Shaping a minibinder for an SRPBCC family protein

We start with a three-helix minibinder of 66 residues, set against an SRPBCC family protein from Actinomycetota. Every structure and binding outcome here comes from computation, not from measurement.

The target: MNLSKFAVTIEINSNIEKVWQELTNWEAQSKWMLLTKVWSHRTTNHLGTKIFAFTGVAPQNFPITKRNAFPRLGILDEMEITEWLPPTFCKVVHTGKVIKGMGTFELVKISDQKIRFNWYEEIEAPTLVLALIRPGILLSVRFSLWRFARSVA

The starting design: SDKEFNALSKEEQKSILGATPALPFGEYAEMLAFAYEEGDTEFIEQLEAAKAKAEVATVEVFAANN

The predicted pose of the binder on its target:
Amino acid sequence: MNLSKFAVTIEINSNIEKVWQELTNWEAQSKWMLLTKVWSHRTTNHLGTKIFAFTGVAPQNFPITKRNAFPRLGILDEMEITEWLPPTFCKVVHTGKVIKGMGTFELVKISDQKIRFNWYEEIEAPTLVLALIRPGILLSVRFSLWRFARSVA
Amino acid sequence: SDKEFNALSKEEQKSILGATPALPFGEYAEMLAFAYEEGDTEFIEQLEAAKAKAEVATVEVFAANN
């Protein structure tokens, strides 16, 4: 199994409770993640919550090539929450057909108005998919998290 | 995994492969626009280098699957 590890750390000028509240508002991630729509099926105690993230690009060049009649082309990431320790830690397992593995969100309080956000993924995906996304994945994630950081500061 | 990918239907495989090249380039365009607006020359350089590698990988993926 070809397991790839990705990690990004950023600092956010906000309090840990606000950051946690905004980060775990799963559907709101659609506002700051690049080309991604997020939805969820929440449980009462958060464990077993299903989170779906579809990252895709509708063809802007509608008359481009007629490739497959303008389907929504993209990758579905299906996740399930397996650990929930508010306001500091959340772990998911990737359970979809394309992306498998785990991911974690960790908030570390630096001061009352400064936190460190550790984003971490261990994922397995088709070799061709990984080869295409690996050159830019950390840049795209860092950029998305930076947009999030500005939105909560 | 590659085995799970090969077990997908041809239409599912084409959907994934078709989205993969277009997805990175759309993201690069948004990030580059931001980087130019901010004057962040190091970010611009990183994005252009990653984009160039993705362009090479795109050619290799299409060659391997055609």
């Amino acid at each position: 199994m070809n397991l790839s590890k990705f990690a990004v750390t950023i600092e956010i000028n906000s309090n840990i409770e606000k950051v946690w509240q905004e980060l775990t508002n799963w559907e709101a991630q659609s506002k700051w993640m690049l080309l991604t729509k997020v939805w969820s099926h929440r449980t009462t105690n958060h464990l077993g919550t299903k989170i779906f993230a579809f990252t895709g690009v509708a063809p802007q060049n509608f008359p481009i090539t007629k490739r497959n009649a303008f389907p929504r082309l993209g990758i579905l990431d299906e996740m399930e929450i397996t650990e929930w320790l508010p306001p500091t830690f959340c772990k998911v397992v990737h359970t979809g057909k394309v992306i498998k593995g785990m991911g974690t969100f960790e908030l570390v309080k630096i001061s009352d108005q400064k936190i460190r956000f550790n984003w971490y993924e261990e994922i397995e995906a088709p070799t061709l998919v990984l080869a295409l996304i690996r050159p830019g994945i950390l840049l795209s994630v860092r950029f998305s998290l930076w947009r999030f950081a500005r939105s909560v500061a | 995994s590659d085995k799970e990918f090969n077990a997908l239907s041809k239409e599912e495989q084409k959907s994934i492969l078709g989205a993969t090249p277009a997805l990175p380039f759309g993201e690069y365009a948004e990030m580059l626009a931001f980087a130019y607006e901010e004057g962040d020359t190091e970010f611009i350089e990183q994005l252009e280098a990653a984009k160039a590698k993705a362009e090479v990988a795109t050619v290799e993926v299409f060659a391997a699957n055609n």

The binder's second helix makes the broadest contact, reaching from target L73 and L132 across to L34, F143 and W146. Its first helix sits by target K100, P126 and T127, and its third lies along target L128, P135 and L139. Each design is made from the best so far, which we call the baseline, and compared with it.

1. We begin with Y28→D. The tyrosine rests against target G136 and hydrogen-bonds to its backbone. The predicted effect on affinity is detrimental, so we keep tyrosine. The variant cannot be placed reliably, but aspartate is probably too short to make that bond, and it brings charge to a largely nonpolar surface.

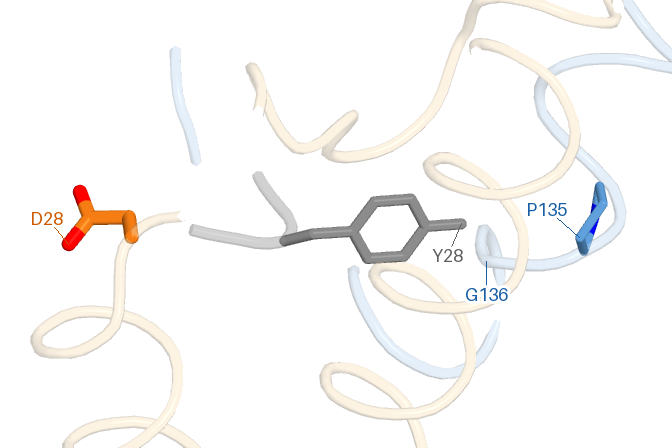
Y28→D laid onto the earlier pose, with the old side chain gray, the new one orange, and target P135 and G136 blue. Here and below, any dashes link polar atoms that lie close in one sampled model; the description keeps to bonds found in a majority of the models.

2. Next is P21→A, in the second helix, where proline touches target L132. In the model this appears strongly beneficial to binding, and it becomes the baseline. Alanine still touches L132, while binder T20 picks up target V129 and a few other contacts shift. Proline lacks the backbone hydrogen that a helix uses, so removing it plausibly lets this helix form more regularly.

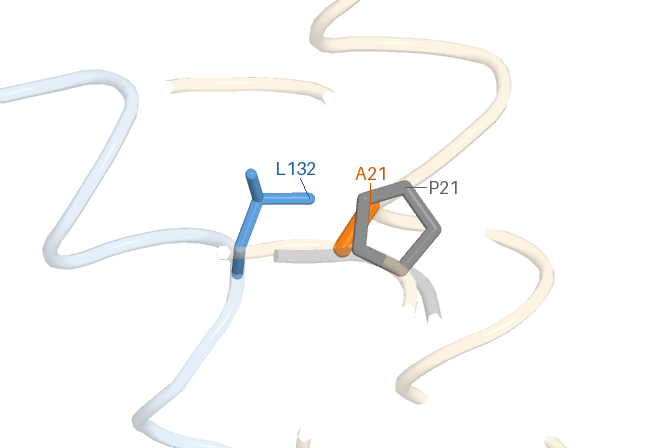
P21→A beside target L132.

3. L23→V shortens a side chain that lies against target T55. Computed against the baseline, the outcome is positive for binding, and we carry valine forward. It meets the same threonine, so the contacts do not explain the gain; perhaps the smaller group fits more easily.

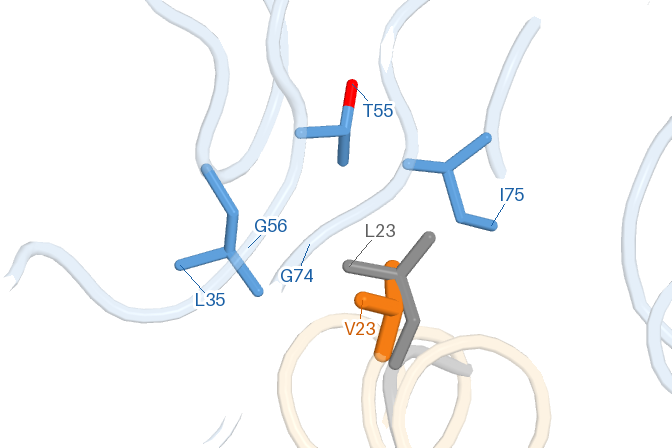
L23→V among target L35, T55, G56, G74 and I75.

4. Now take L17→I/E30→D/F43→Q. The leucine touches target L128 and L132, the glutamate target L34, and the phenylalanine target F143. With these substitutions, the design likely ranks far below the baseline in predicted binding, and we drop them. No dependable pose emerges. Losing the aromatic contact could matter, as could the weaker helix preference of isoleucine and aspartate, but we cannot separate them.

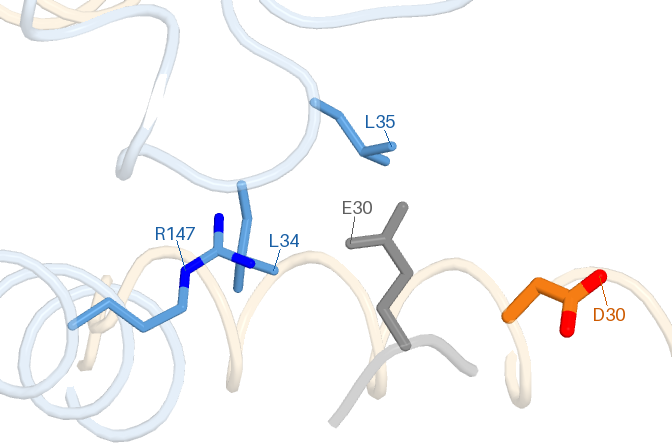
E30→D laid onto the earlier pose, near target L34, L35 and R147.

5. A19→D puts an acid where alanine meets target G74. For binding the target, the prediction is unfavorable, so alanine stays. Yet aspartate contacts target R72 and L73 and forms hydrogen bonds with the backbone of L73 and G74. Those bonds may not repay the cost of stripping water from a charged group.

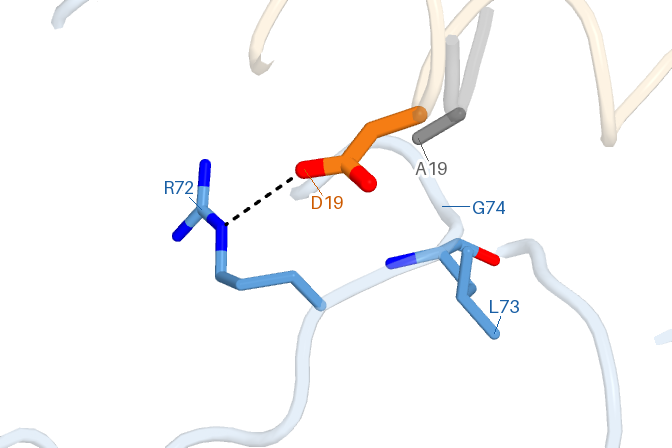
A19→D beside target R72, L73 and G74.

6. In the third helix, L47→M replaces a leucine that only grazes target L139. The expected effect on affinity is detrimental, and the baseline stands. Methionine and binder F43 now both contact L139, while binder Q46 loses it. That exchange offers no clear explanation.

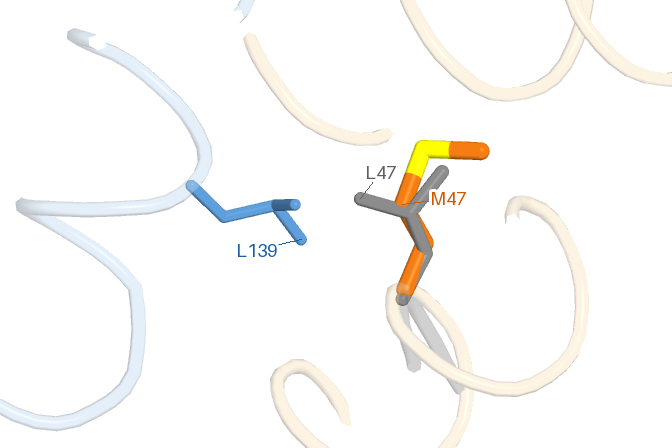
L47→M beside target L139.

7. Consider E4→T/A19→Y/M31→V. The glutamate forms a salt bridge with target K100, the alanine meets target G74, and the methionine nestles among target L34, L139, S140 and F143. The combination appears severely detrimental to predicted binding and is set aside. Its pose is uncertain. Tyrosine may crowd the target backbone, or valine may fall short of methionine's partners, but no single substitution can be blamed.

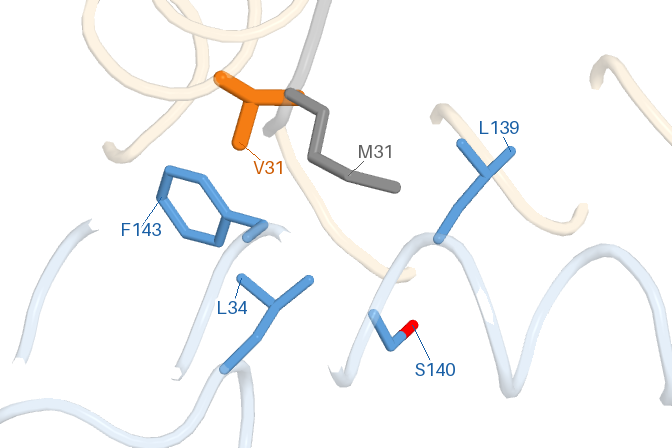
M31→V among target L34, L139, S140 and F143.

8. We turn to A19→S/P24→M/A54→T. Beforehand, A19 touches target G74, P24 brushes target L132, and A54 rests on target P135. The computed outcome is positive for binding, and all three enter the baseline. Serine hydrogen-bonds to the backbone of target P71, R72 and L73, methionine reaches target I133 and G136, and threonine makes only glancing contact. Uncharged hydrogen bonding and the removal of another helical proline are both plausible reasons, though neither is isolated here.

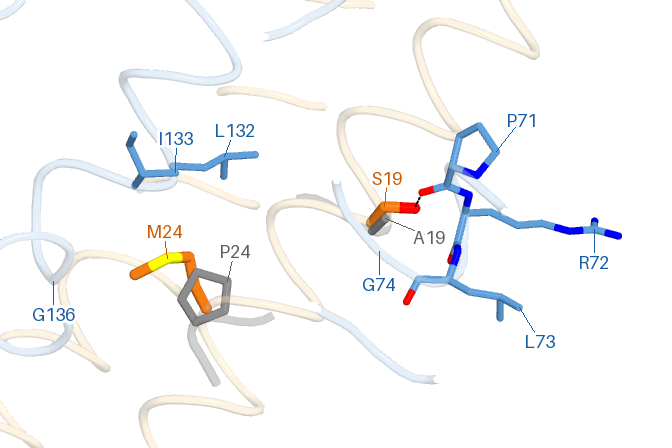
A19→S and P24→M with target P71 to G74, L132, I133 and G136.

9. E4→W changes the first-helix glutamate that pairs with target K100. In predicted binding, this design likely ranks alongside the baseline, which we keep. Tryptophan lies against target K97 and V98, while binder I16 loses V98. The new packing may offset the lost salt bridge, or that bridge may contribute little.

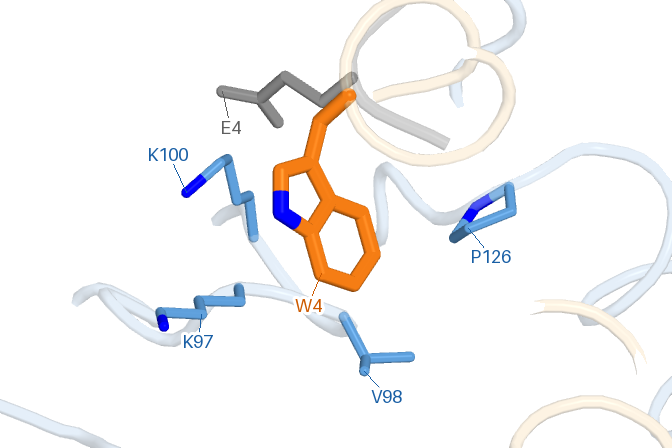
E4→W near target K97, V98, K100 and P126.

10. M24→R puts a charge where methionine contacts target I133 and G136. The model shows no effect on binding the target, and methionine stays. Arginine hydrogen-bonds to the backbone of target L132 and P135 and lies along L132, I133 and I137. Its long hydrocarbon stem presumably stands in for methionine.

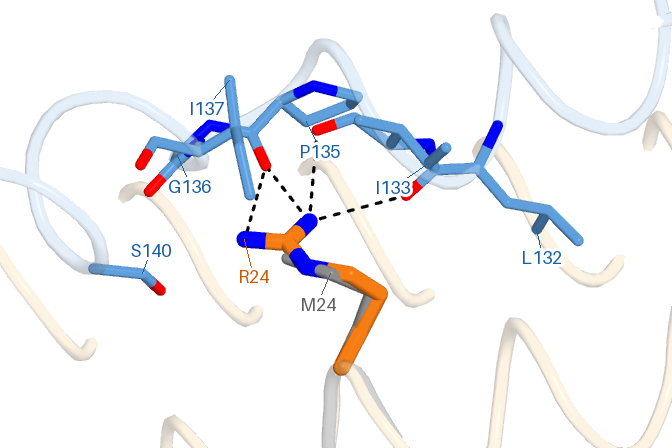
M24→R with target L132, I133, P135, G136 and I137.

11. T41→E alters a third-helix residue with no lasting contact to the target. No effect on affinity is expected, so the baseline holds. Glutamate also stays clear of the target, probably facing solvent.

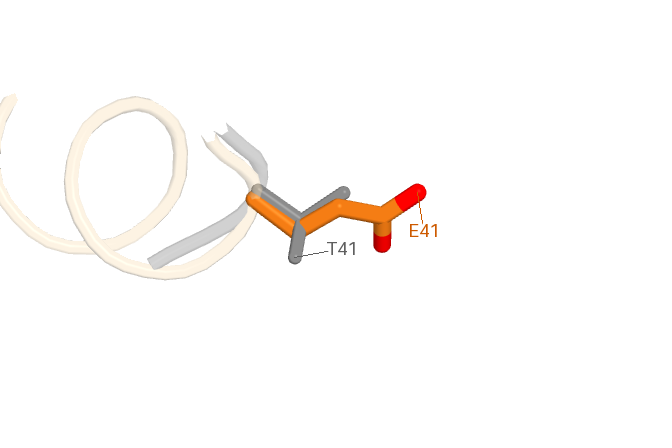
T41→E, with no target residue close enough to draw.

12. Further along, Q46→E replaces a glutamine that skims target L139. This appears inconsequential for modelled binding, and we retain glutamine. Glutamate sits more firmly against L139, but the two side chains have nearly the same shape, which may be what matters here.

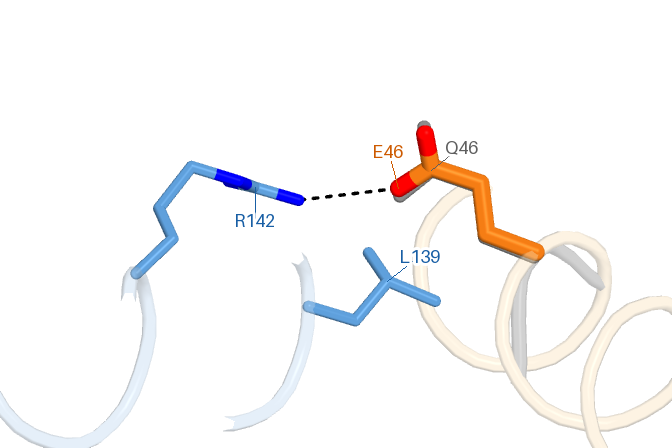
Q46→E near target L139 and R142.

13. S1→H changes the binder's first residue, which lightly touches target E124 and P126. Computed against the baseline, the outcome is flat, and serine remains. Histidine spreads over target M1, V98, K100 and E124 to P126, with a hydrogen bond to the V98 backbone. Chain ends tend to be mobile, so these contacts may be worth little.

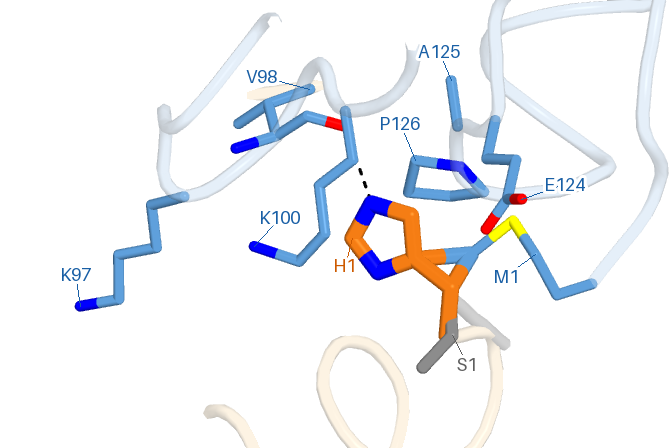
S1→H among target M1, V98, K100, E124, A125 and P126.

14. Now we have E27→F/A50→L/K53→Q. The glutamate contacts target L34 and L35 and hydrogen-bonds to S140; the alanine grazes target P135, G136 and L139; the lysine leans on P135. The design is predicted to bind about as well as the baseline and is not adopted. Phenylalanine covers target L34, L35, T55 and S140, leucine meets L139, and glutamine keeps P135. Added packing may balance the loss of the hydrogen bond and of binder E30's salt bridge to target R147.

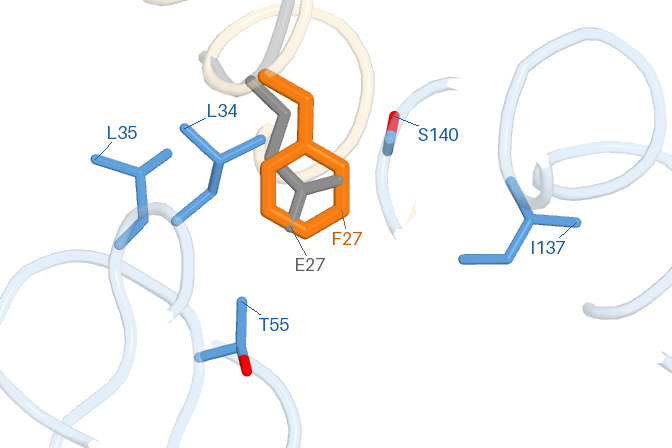
E27→F with target L34, L35, T55, I137 and S140.

15. In T20→V/A35→G/F43→L, the threonine starts against target L132, the alanine has no steady partner, and the phenylalanine touches target F143. No effect on binding the target is predicted, so nothing carries forward. Valine adds target I75 and V129, leucine loses touch with the target, and binder M31 loses target L139. Gains and losses may cancel.

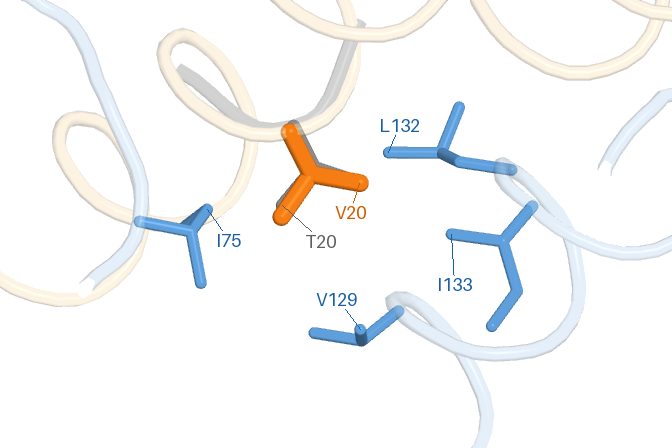
T20→V among target I75, V129, L132 and I133.

16. Take S15→E/E45→K/N65→V. The serine hydrogen-bonds to the backbone of target R72, the glutamate has no regular contact, and the asparagine brushes target L128. We expect no effect on affinity, and the baseline is unchanged. E15 merely grazes target P71, while K45 and V65 remain peripheral. New contacts elsewhere, including a hydrogen bond from binder T54 to the backbone of target L132, may compensate.

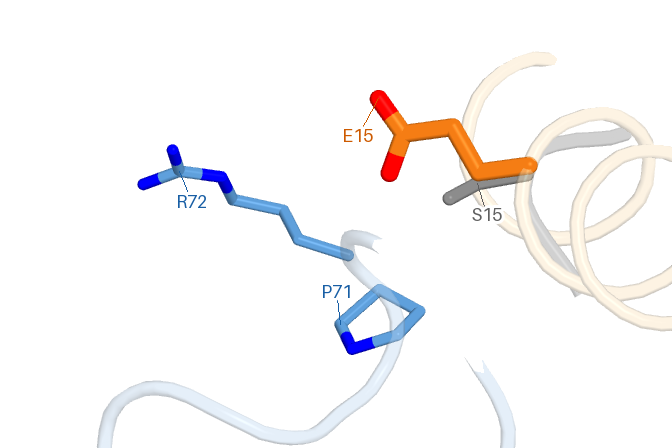
S15→E beside target P71 and R72.

17. E30→M replaces the glutamate that lies on target L34 and pairs with R147. In the model this appears inconsequential for binding, and glutamate stays. Methionine contacts target L34 and L35, and binder Q46 gains target L139, suggesting that nonpolar contact can replace the salt bridge.

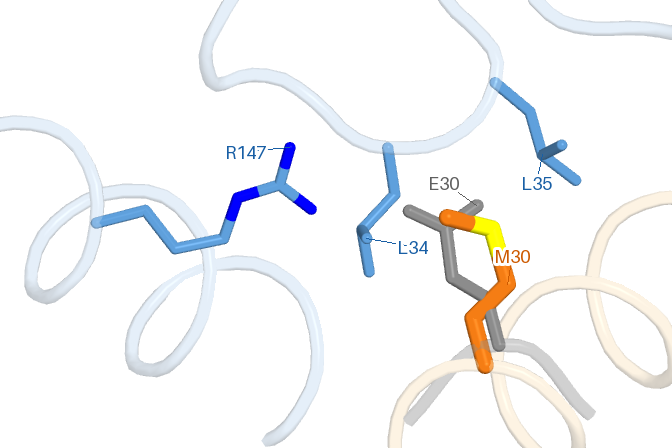
E30→M near target L34, L35 and R147.

18. E27→T shortens the residue that touches target L34 and L35 and hydrogen-bonds to S140. The computed outcome is flat for binding, so we keep the baseline. Threonine holds both leucines without the hydrogen bond, which suggests that bond is dispensable.

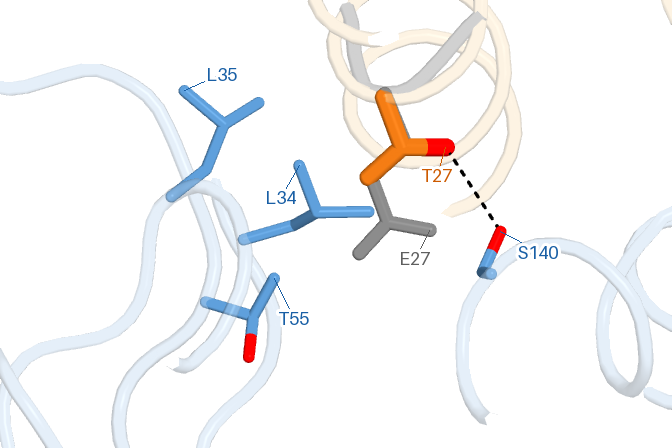
E27→T with target L34, L35, T55 and S140.

The best overall is design 8, which carries A19→S/P21→A/L23→V/P24→M/A54→T. It has a confidently modelled interface and is predicted to bind far better than the start.

Its sequence: SDKEFNALSKEEQKSILGSTAAVMFGEYAEMLAFAYEEGDTEFIEQLEAAKAKTEVATVEVFAANN

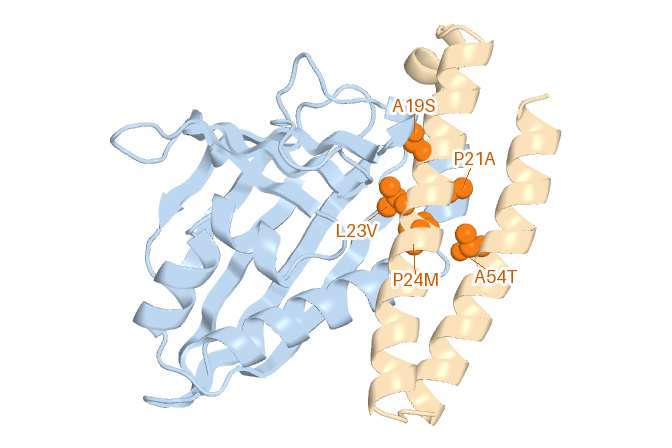
The final complex, with the target pale blue, the binder pale orange, and side chains that differ from the start as orange spheres.

So what does this target want? The predictions favor a proline-free second helix carrying the interface, with alanine at binder position 21, the clearest single gain, and compact valine at 23. At 24, either long side chain, methionine or arginine, serves. At 19, the favored design has a small, neutral serine bonding to the backbone of target P71 to L73, although it arrives with other substitutions.

The predictions also favor keeping binder Y28 against target G136, and leucine over methionine at 47. In the modelled complex, binder L17 and V61 cover target L128 and L132, while binder M31, F34 and F43 gather around target F143. Nonpolar side chains seem suited there, though none is tested alone. Binder positions 1, 4, 27, 30, 41 and 46 tolerate the alternatives tried.

What the predictions disfavor is aspartate at binder position 19 or 28, and the combinations L17→I/E30→D/F43→Q and E4→T/A19→Y/M31→V. They also caution against choosing a side chain just because it adds contacts.